# A helical minibinder against a YdhG-like domain

The starting design was a 68-residue, three-helix minibinder set against a YdhG-like domain-containing protein. Helix 3 lay across the target's aromatic strands, helix 2 ran beside its basic loops, and helix 1 touched one edge.

Target sequence: MSKLKTQKNDASVDQFLAGIKDEQQRADCLSLLELMKELTGEPAVMWGKTKVGFGSFHYRGKTSEGDWFHVGFSPRKQDLVLYLHCELEKQAALLEKLGKHQIGKSCLYIKKLEDAHLPTLKKLITKAYKSPAIAGATIE

Starting design: STEEEFYRAVNELIKEIEALGVKDEKEKERVFDEMTKRLEKVSDRLGFISLIPFRFGVVRLADALGLN

The predicted pose of the binder on its target:
């Protein structure tokens, strides 16, 4: 089994964020940095070249194993990705109040932070961070 | 097993990505989103795939596109 290329590393989160050229994205990422620090109580850590993660766990399953972060974010050319490792499809009530977004299986896509209802977003991040599925991802 | 079949599908999508040779960053994001949707459909057909194994599959697609 080949190892994931995307790993936790010692690159500077502050330098990464300062290097974001689009001013709106940079401001949004700085806001997400402070928000996730506050909600998780964890330091921000770089994963790969473009992901900022909070918390970490080791997953050991039958056919896959690796490290990943509890919650995090990454700027893309067209949007912002929030990594919320919970079953977002089961959060219909919160998603209905959230504002403009798209979801994947374990992530949330928004164009800009101002599109999101901040109190609702805070609830989603907190739920993902405290999710039993992620907290208990290690399989004996 | 279901997870083994899932990762075989991941490997096939990686081969498609490599054959496309995408260089443009916006195009990489478009291809990544398309491939992720295809992978979600694979997951649905195979039954239940846990979030973390699915996430690792998606990370491998992103790695293949140079989006990490």
């Amino acid at each position: 089994m080949s190892k994931l290329k995307t790993q936790k590393n010692d690159a500077s989160v502050d330098q990464f964020l300062a290097g974001i050229k689009d001013e709106q994205q940079r401001a949004d990422c700085l806001s997400l940095l402070e928000l996730m620090k506050e909600l998780t109580g964890e330091p921000a850590v770089m994963w790969g070249k473009t992901k900022v993660g909070f918390g970490s766990f080791h997953y050991r399953g039958k056919t896959s194993e690796g490290d990943w972060f509890h919650v995090g974010f990454s700027p893309r050319k067209q949007d912002l990705v929030l990594y919320l490792h919970c079953e977002l499809e089961k959060q219909a009530a919160l998603l209905e109040k959230l504002g403009k977004h798209q979801i994947g299986k374990s992530c949330l896509y928004i164009k800009k932070l101002e599109d999101a209802h901040l109190p609702t977003l805070k609830k989603l991040i907190t739920k993902a961070y405290k999710s039993p599925a992620i907290a208990g991802a290690t399989i004996e | 097993s279901t997870e083994e079949e899932f990762y075989r599908a991941v490997n096939e999508l990686i081969k498609e990505i490599e054959a496309l040779g995408v260089k443009d960053e916006k195009e990489k994001e478009r291809v990544f989103d398309e491939m992720t949707k295809r992978l979600e459909k694979v997951s649905d057909r195979l039954g239940f795939i846990s979030l973390i194994p699915f996430r690792f599959g998606v990370v491998r697609l992103a790695d293949a596109l140079g989006l990490n």

All structures and outcomes here came from computational prediction, not measurement, and real binding may differ.

Binder I52, R55, F56 and V59 covered a patch including target L4, F57, Y59, W68, Y83 and H85. Each mutant was made from the working design, the best so far, and compared with it. Edits always refer to the binder.

## Helix 2 and the tail

E25Q in helix 2 with N68W at the C-terminus underperformed in silico. Q25 traded packing against target K77 for hydrogen bonds to target R76 and Y109. The tryptophan, replacing a peripheral asparagine, reached target W68, Y83 and H85, and the binder shifted. It may have competed with helix 3 for that patch, though neither edit was isolated.

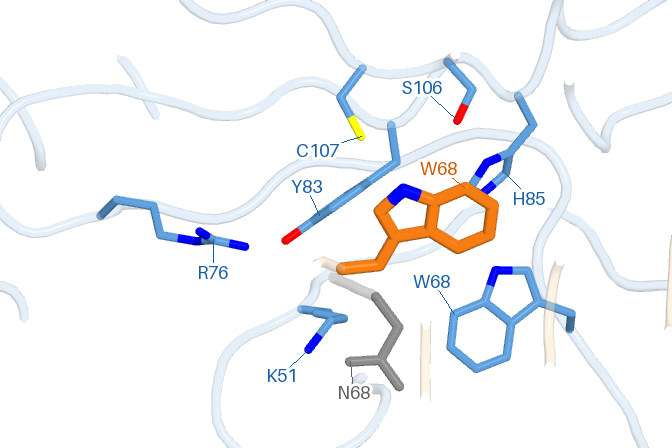
N68W near target K51, W68, Y83 and H85, with the old binder laid onto the new pose, the old side chain gray, the new orange and target residues blue. Throughout, dashed lines are the polar contacts of just the one model drawn; the text counts only contacts that most of the models share.

D33E in helix 2 with F54V in helix 3 brought a large predicted loss. D33 had formed a salt bridge with target R76, and F54 had rested against target K105. The mutant could not be placed reliably, so its contacts could not say which edit mattered.

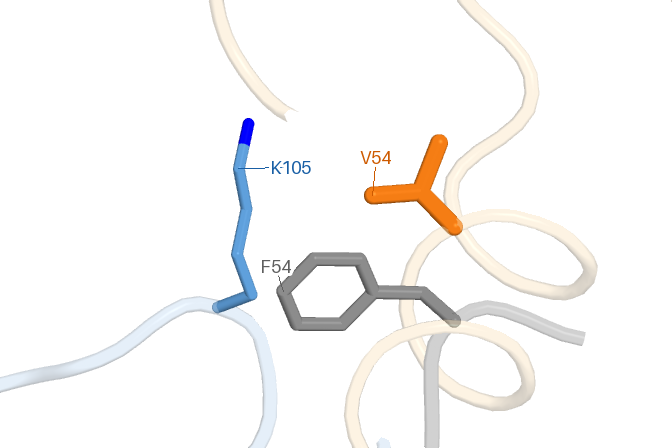
F54V with target K105.

## Along helix 3

F56I was predicted to weaken binding severely. The phenylalanine had nestled among target L4, Y59, E65, G66 and W68, and no dependable binding mode emerged without it. In this background, a shorter, branched side chain probably could not fill the ring's place.

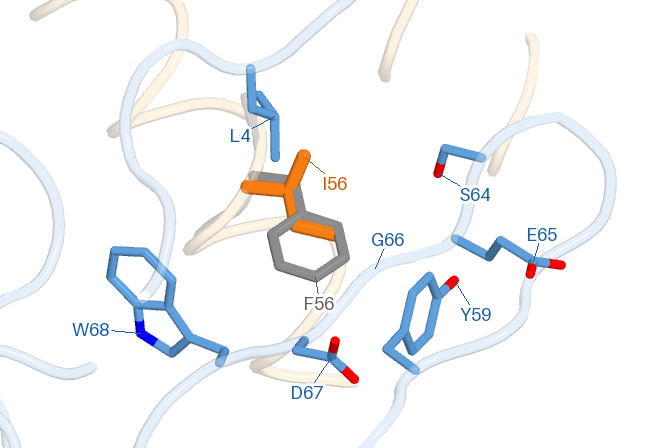
F56I among target L4, Y59, G66 and W68.

D63E, near the end of helix 3, was expected to enhance affinity greatly, and entered the working design. Glutamate kept aspartate's hydrogen bonds to the target's K5 backbone and T6, and also engaged the target's T6 backbone. The extra methylene probably let the carboxylate sit better against this loop.

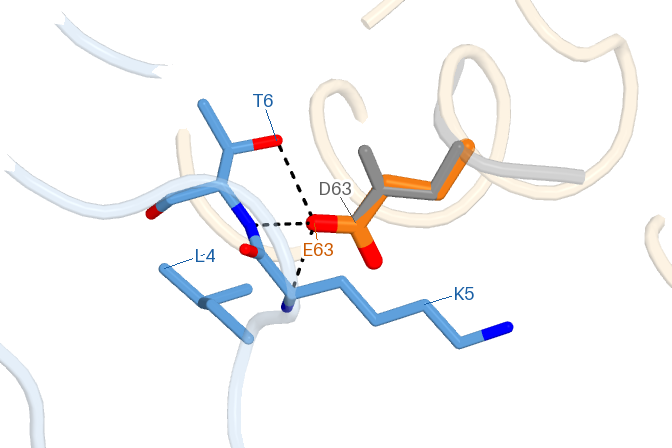
D63E beside target L4, K5 and T6.

## Helices 1 and 2

Y7D, in helix 1, left predicted binding about the same and was not kept. Tyrosine had touched target M1 and hydrogen-bonded to target S64, whereas aspartate lay against target T63. Binder E3 gained contact with target K62 while binder E29 loosened its hold, perhaps an even trade.

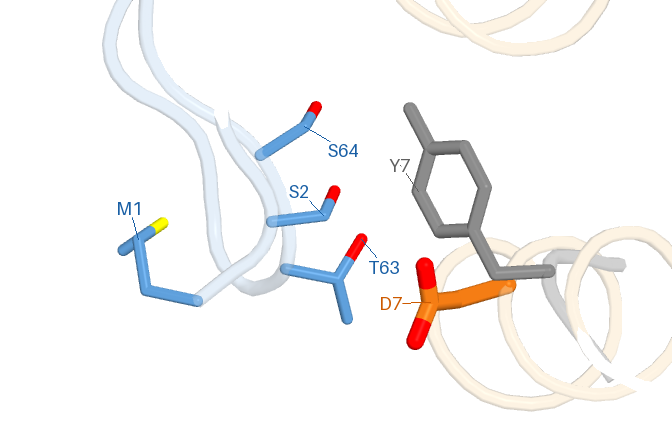
Y7D with target M1, S2, T63 and S64.

F32L, in helix 2, outperformed the working design in silico and was carried forward. Phenylalanine had only grazed target R76, and leucine made no lasting contact. Binder K26 now met target K77 and binder I52 met target H85, suggesting an indirect effect through helix packing.

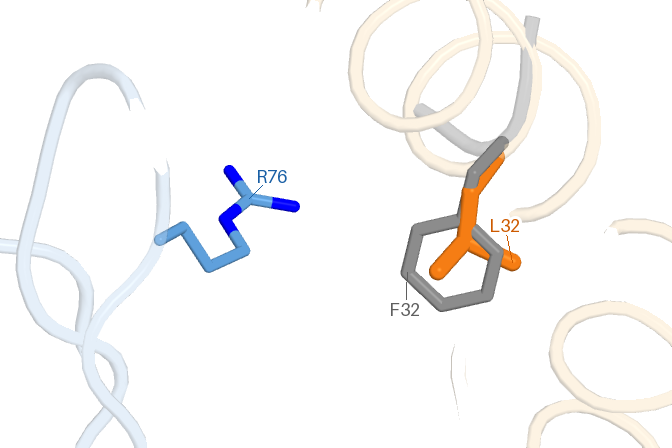
F32L near target R76.

## Beside the target's basic loops

R55S, in helix 3, made no clear difference in silico and was dropped. Serine gave up arginine's packing against target W68, Y83 and H85 but still hydrogen-bonded to target S106. That packing apparently contributed less than its extent suggested.

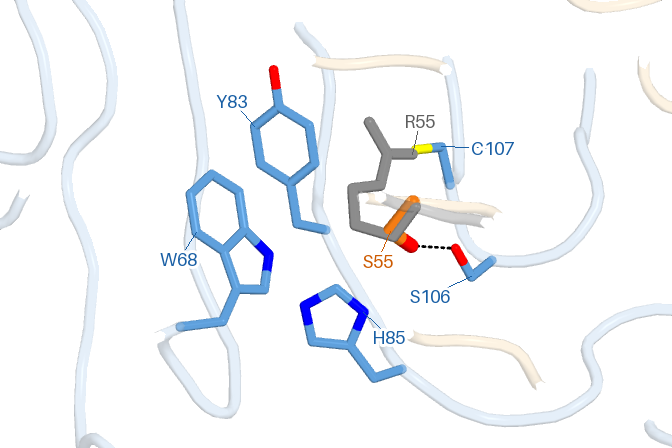
R55S with target W68, Y83, H85 and S106.

The F54E mutant was a far poorer predicted binder. The ring had leaned on target K105, and with glutamate the complex became uncertain. An acid might seem suited to a lysine neighbour, but stripping water from a charge beside the hydrophobic interface may have cost too much.

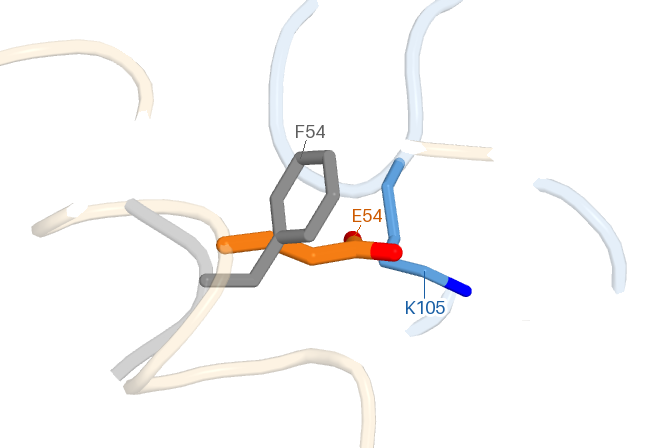
F54E beside target K105, with the mutant laid onto the earlier pose.

With E29D, in helix 2, expected affinity held roughly level, and the working design stood. Glutamate had contacted target R76 and K77, including the latter's backbone; the shorter aspartate scarcely reached either. Those contacts seemed dispensable.

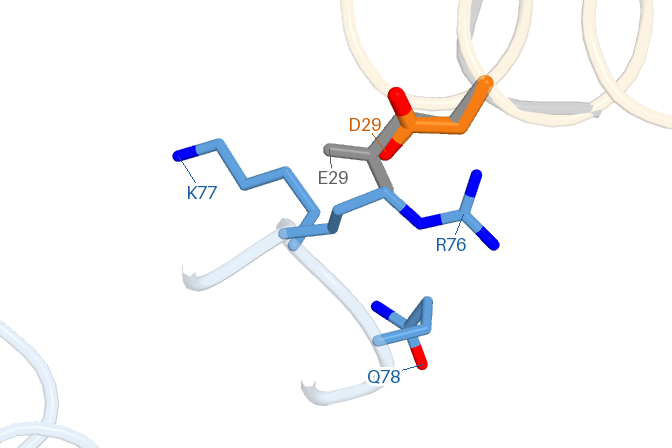
E29D near target R76, K77 and Q78.

F54A was about neutral in silico and was not adopted. Alanine lost the contact with target K105, which instead formed a salt bridge with binder D44, possibly in compensation. The ring was evidently not essential, so the F54E loss more likely reflected what glutamate introduced.

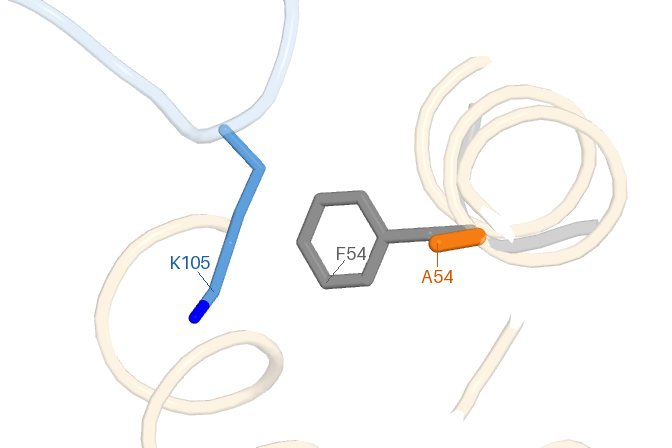
F54A beside target K105.

## The aromatic patch and its rim

Y7F left predicted binding essentially unchanged and was set aside. Phenylalanine lay against target M1 and S64 just as tyrosine had, so the hydroxyl appeared to add little.

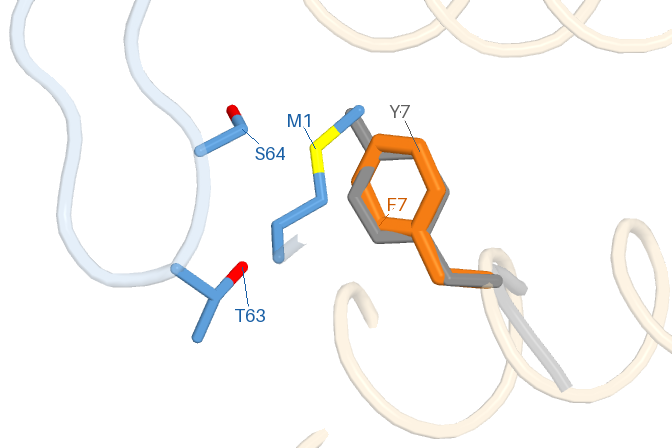
Y7F with target M1, T63 and S64.

Together, R55I and F56E underperformed heavily in silico. Position 55 moved from target Y83, H85 and S106 toward target F57 and Y59. E56 abandoned target L4 and W68 to hydrogen-bond along target K62, T63 and S64, and the binder changed position. A carboxylate plausibly suited that polar stretch better than the hydrophobic patch, although this pair could not assign blame.

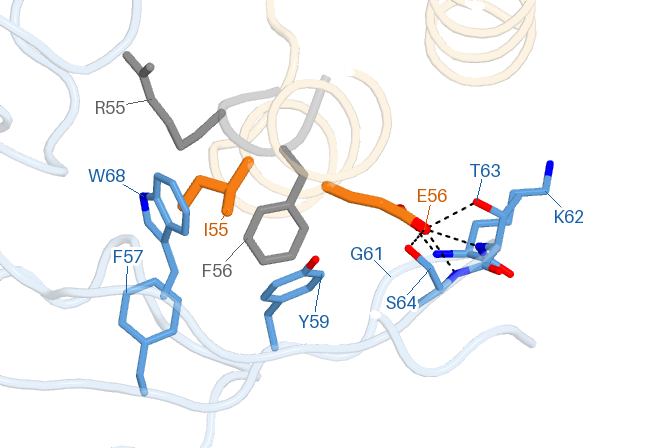
R55I and F56E with target F57, Y59, K62, T63, S64 and W68.

E40R in helix 2, combined with R55I, roughly matched the working design in silico and was not retained. R40 exchanged a hydrogen bond to the target's K105 backbone for a salt bridge with target E89, while bringing like charge near that lysine. Of the old contacts at 55, isoleucine kept only target H85. Its tolerance here pointed toward F56E in the preceding loss.

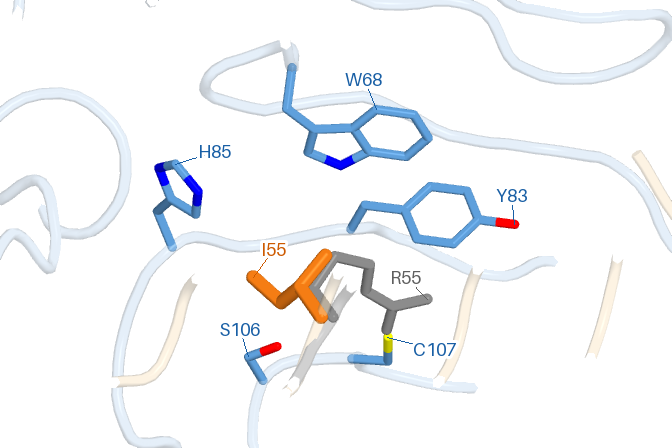
R55I with target W68, Y83, H85 and S106.

## Contacts with the target backbone

E40I with N68H was expected to reduce affinity sharply. E40 had hydrogen-bonded to the backbone of target K105, and N68 had paired backbone to backbone with target K49. Isoleucine's side chain cannot hydrogen-bond, but with two edits and no trustworthy placement, the cause remained open.

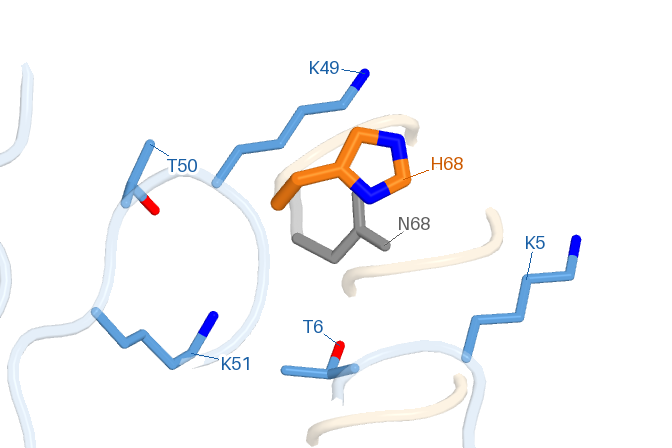
N68H near target K5, T6, K49, T50 and K51, with the mutant laid onto the earlier pose.

E63L produced a large predicted loss. Glutamate had hydrogen-bonded to target K5 and T6, and the leucine mutant found no convincing fit. Leucine offers similar bulk without acceptor atoms, so this site probably depended on polar bonding.

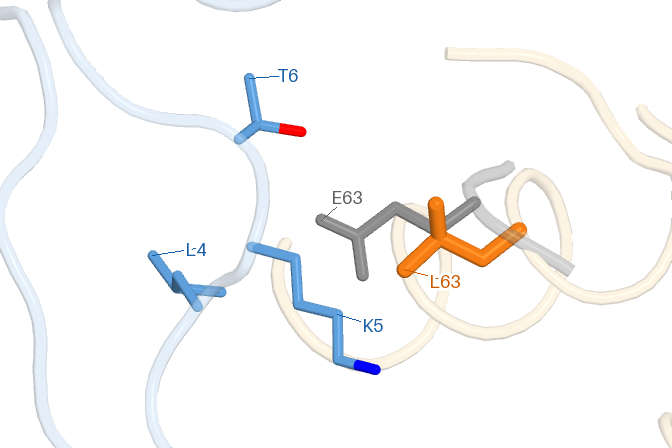
E63L beside target L4, K5 and T6.

## Around target Y59 and K105

Y7D with P53T, early in helix 3, was predicted to strengthen binding, and both edits joined the working design. T53 hydrogen-bonded to target Y59, where proline had only packed. D7 left target M1 and S64 to bond with target S2 and touch target T63. Y7D alone had been neutral earlier, suggesting that threonine or the combination was responsible.

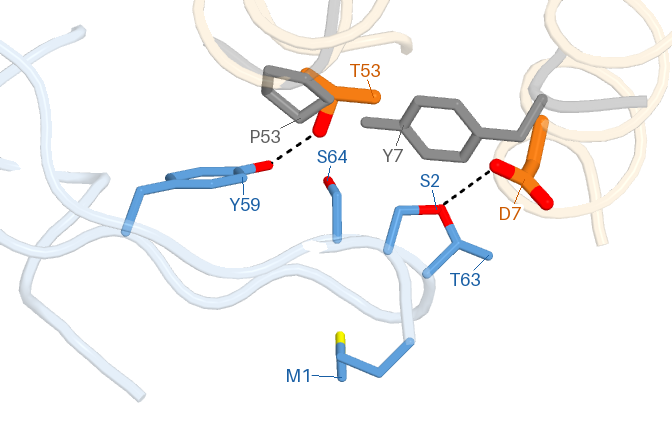
Y7D and P53T with target M1, S2, Y59, T63 and S64.

T53K with F56I gave neither a clear predicted gain nor a loss, and was not kept. K53 hydrogen-bonded to target T63 and S64 instead of target Y59. I56 retained target L4 and Y59 but lost target W68, which binder I52 picked up. Since F56I alone had fared so poorly, the lysine or the edits adopted in between may have cushioned it.

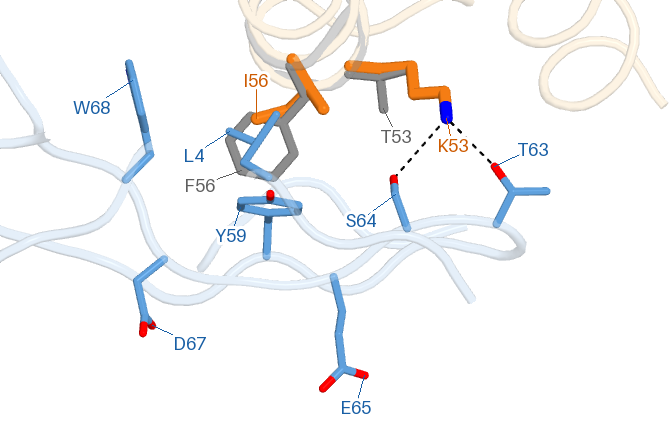
T53K and F56I with target L4, Y59, T63, S64 and W68.

E40H with L67V, in the tail, made a poorer predicted binder. Histidine stayed against target K105 but hydrogen-bonded to target E89 rather than the lysine's backbone. Neither residue at 67 steadily touched the target. E40R had surrendered the same backbone bond without evident cost, so contacts alone did not explain this result.

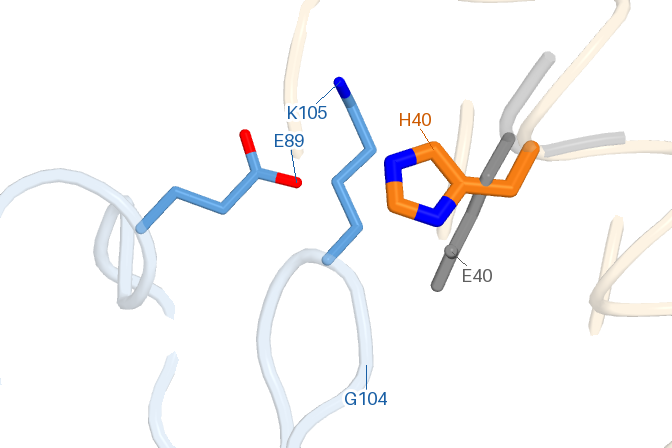
E40H with target E89, G104 and K105.

## What the target wanted

The best design carried Y7D, F32L, P53T and D63E. It was a far better predicted binder than the start, with a confidently modelled interface.

Final design: STEEEFDRAVNELIKEIEALGVKDEKEKERVLDEMTKRLEKVSDRLGFISLITFRFGVVRLAEALGLN

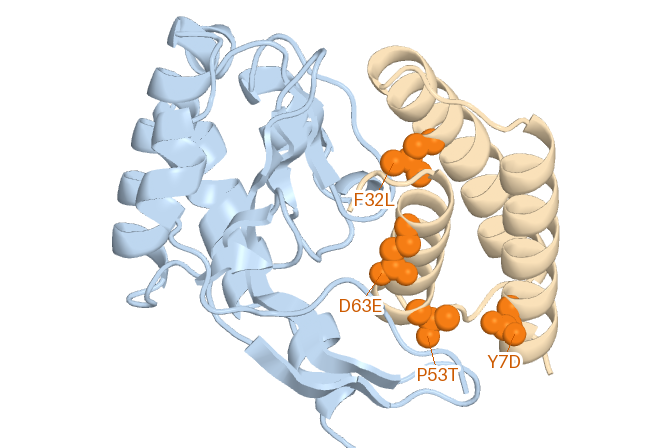
The final complex, with the target pale blue, the binder pale orange and side chains that differ from the start as orange spheres.

The predictions favored an interface carried by helix 3, with hydrophobic I52, F56 and V59 over the target's aromatic patch and glutamate at 63 reaching the backbone of target K5 and T6. Phenylalanine was the safest choice at 56. They also favored leucine at 32 and, alongside D7, a threonine at 53 bonding to target Y59.

Binder positions 7, 29 and 55 were more forgiving, and 54 accepted alanine. No mutant that replaced E40 came out ahead. The predictions argued against leucine at 63, an acid at 54 and probably at 56, and possibly a bulky tail residue competing for the patch under helix 3.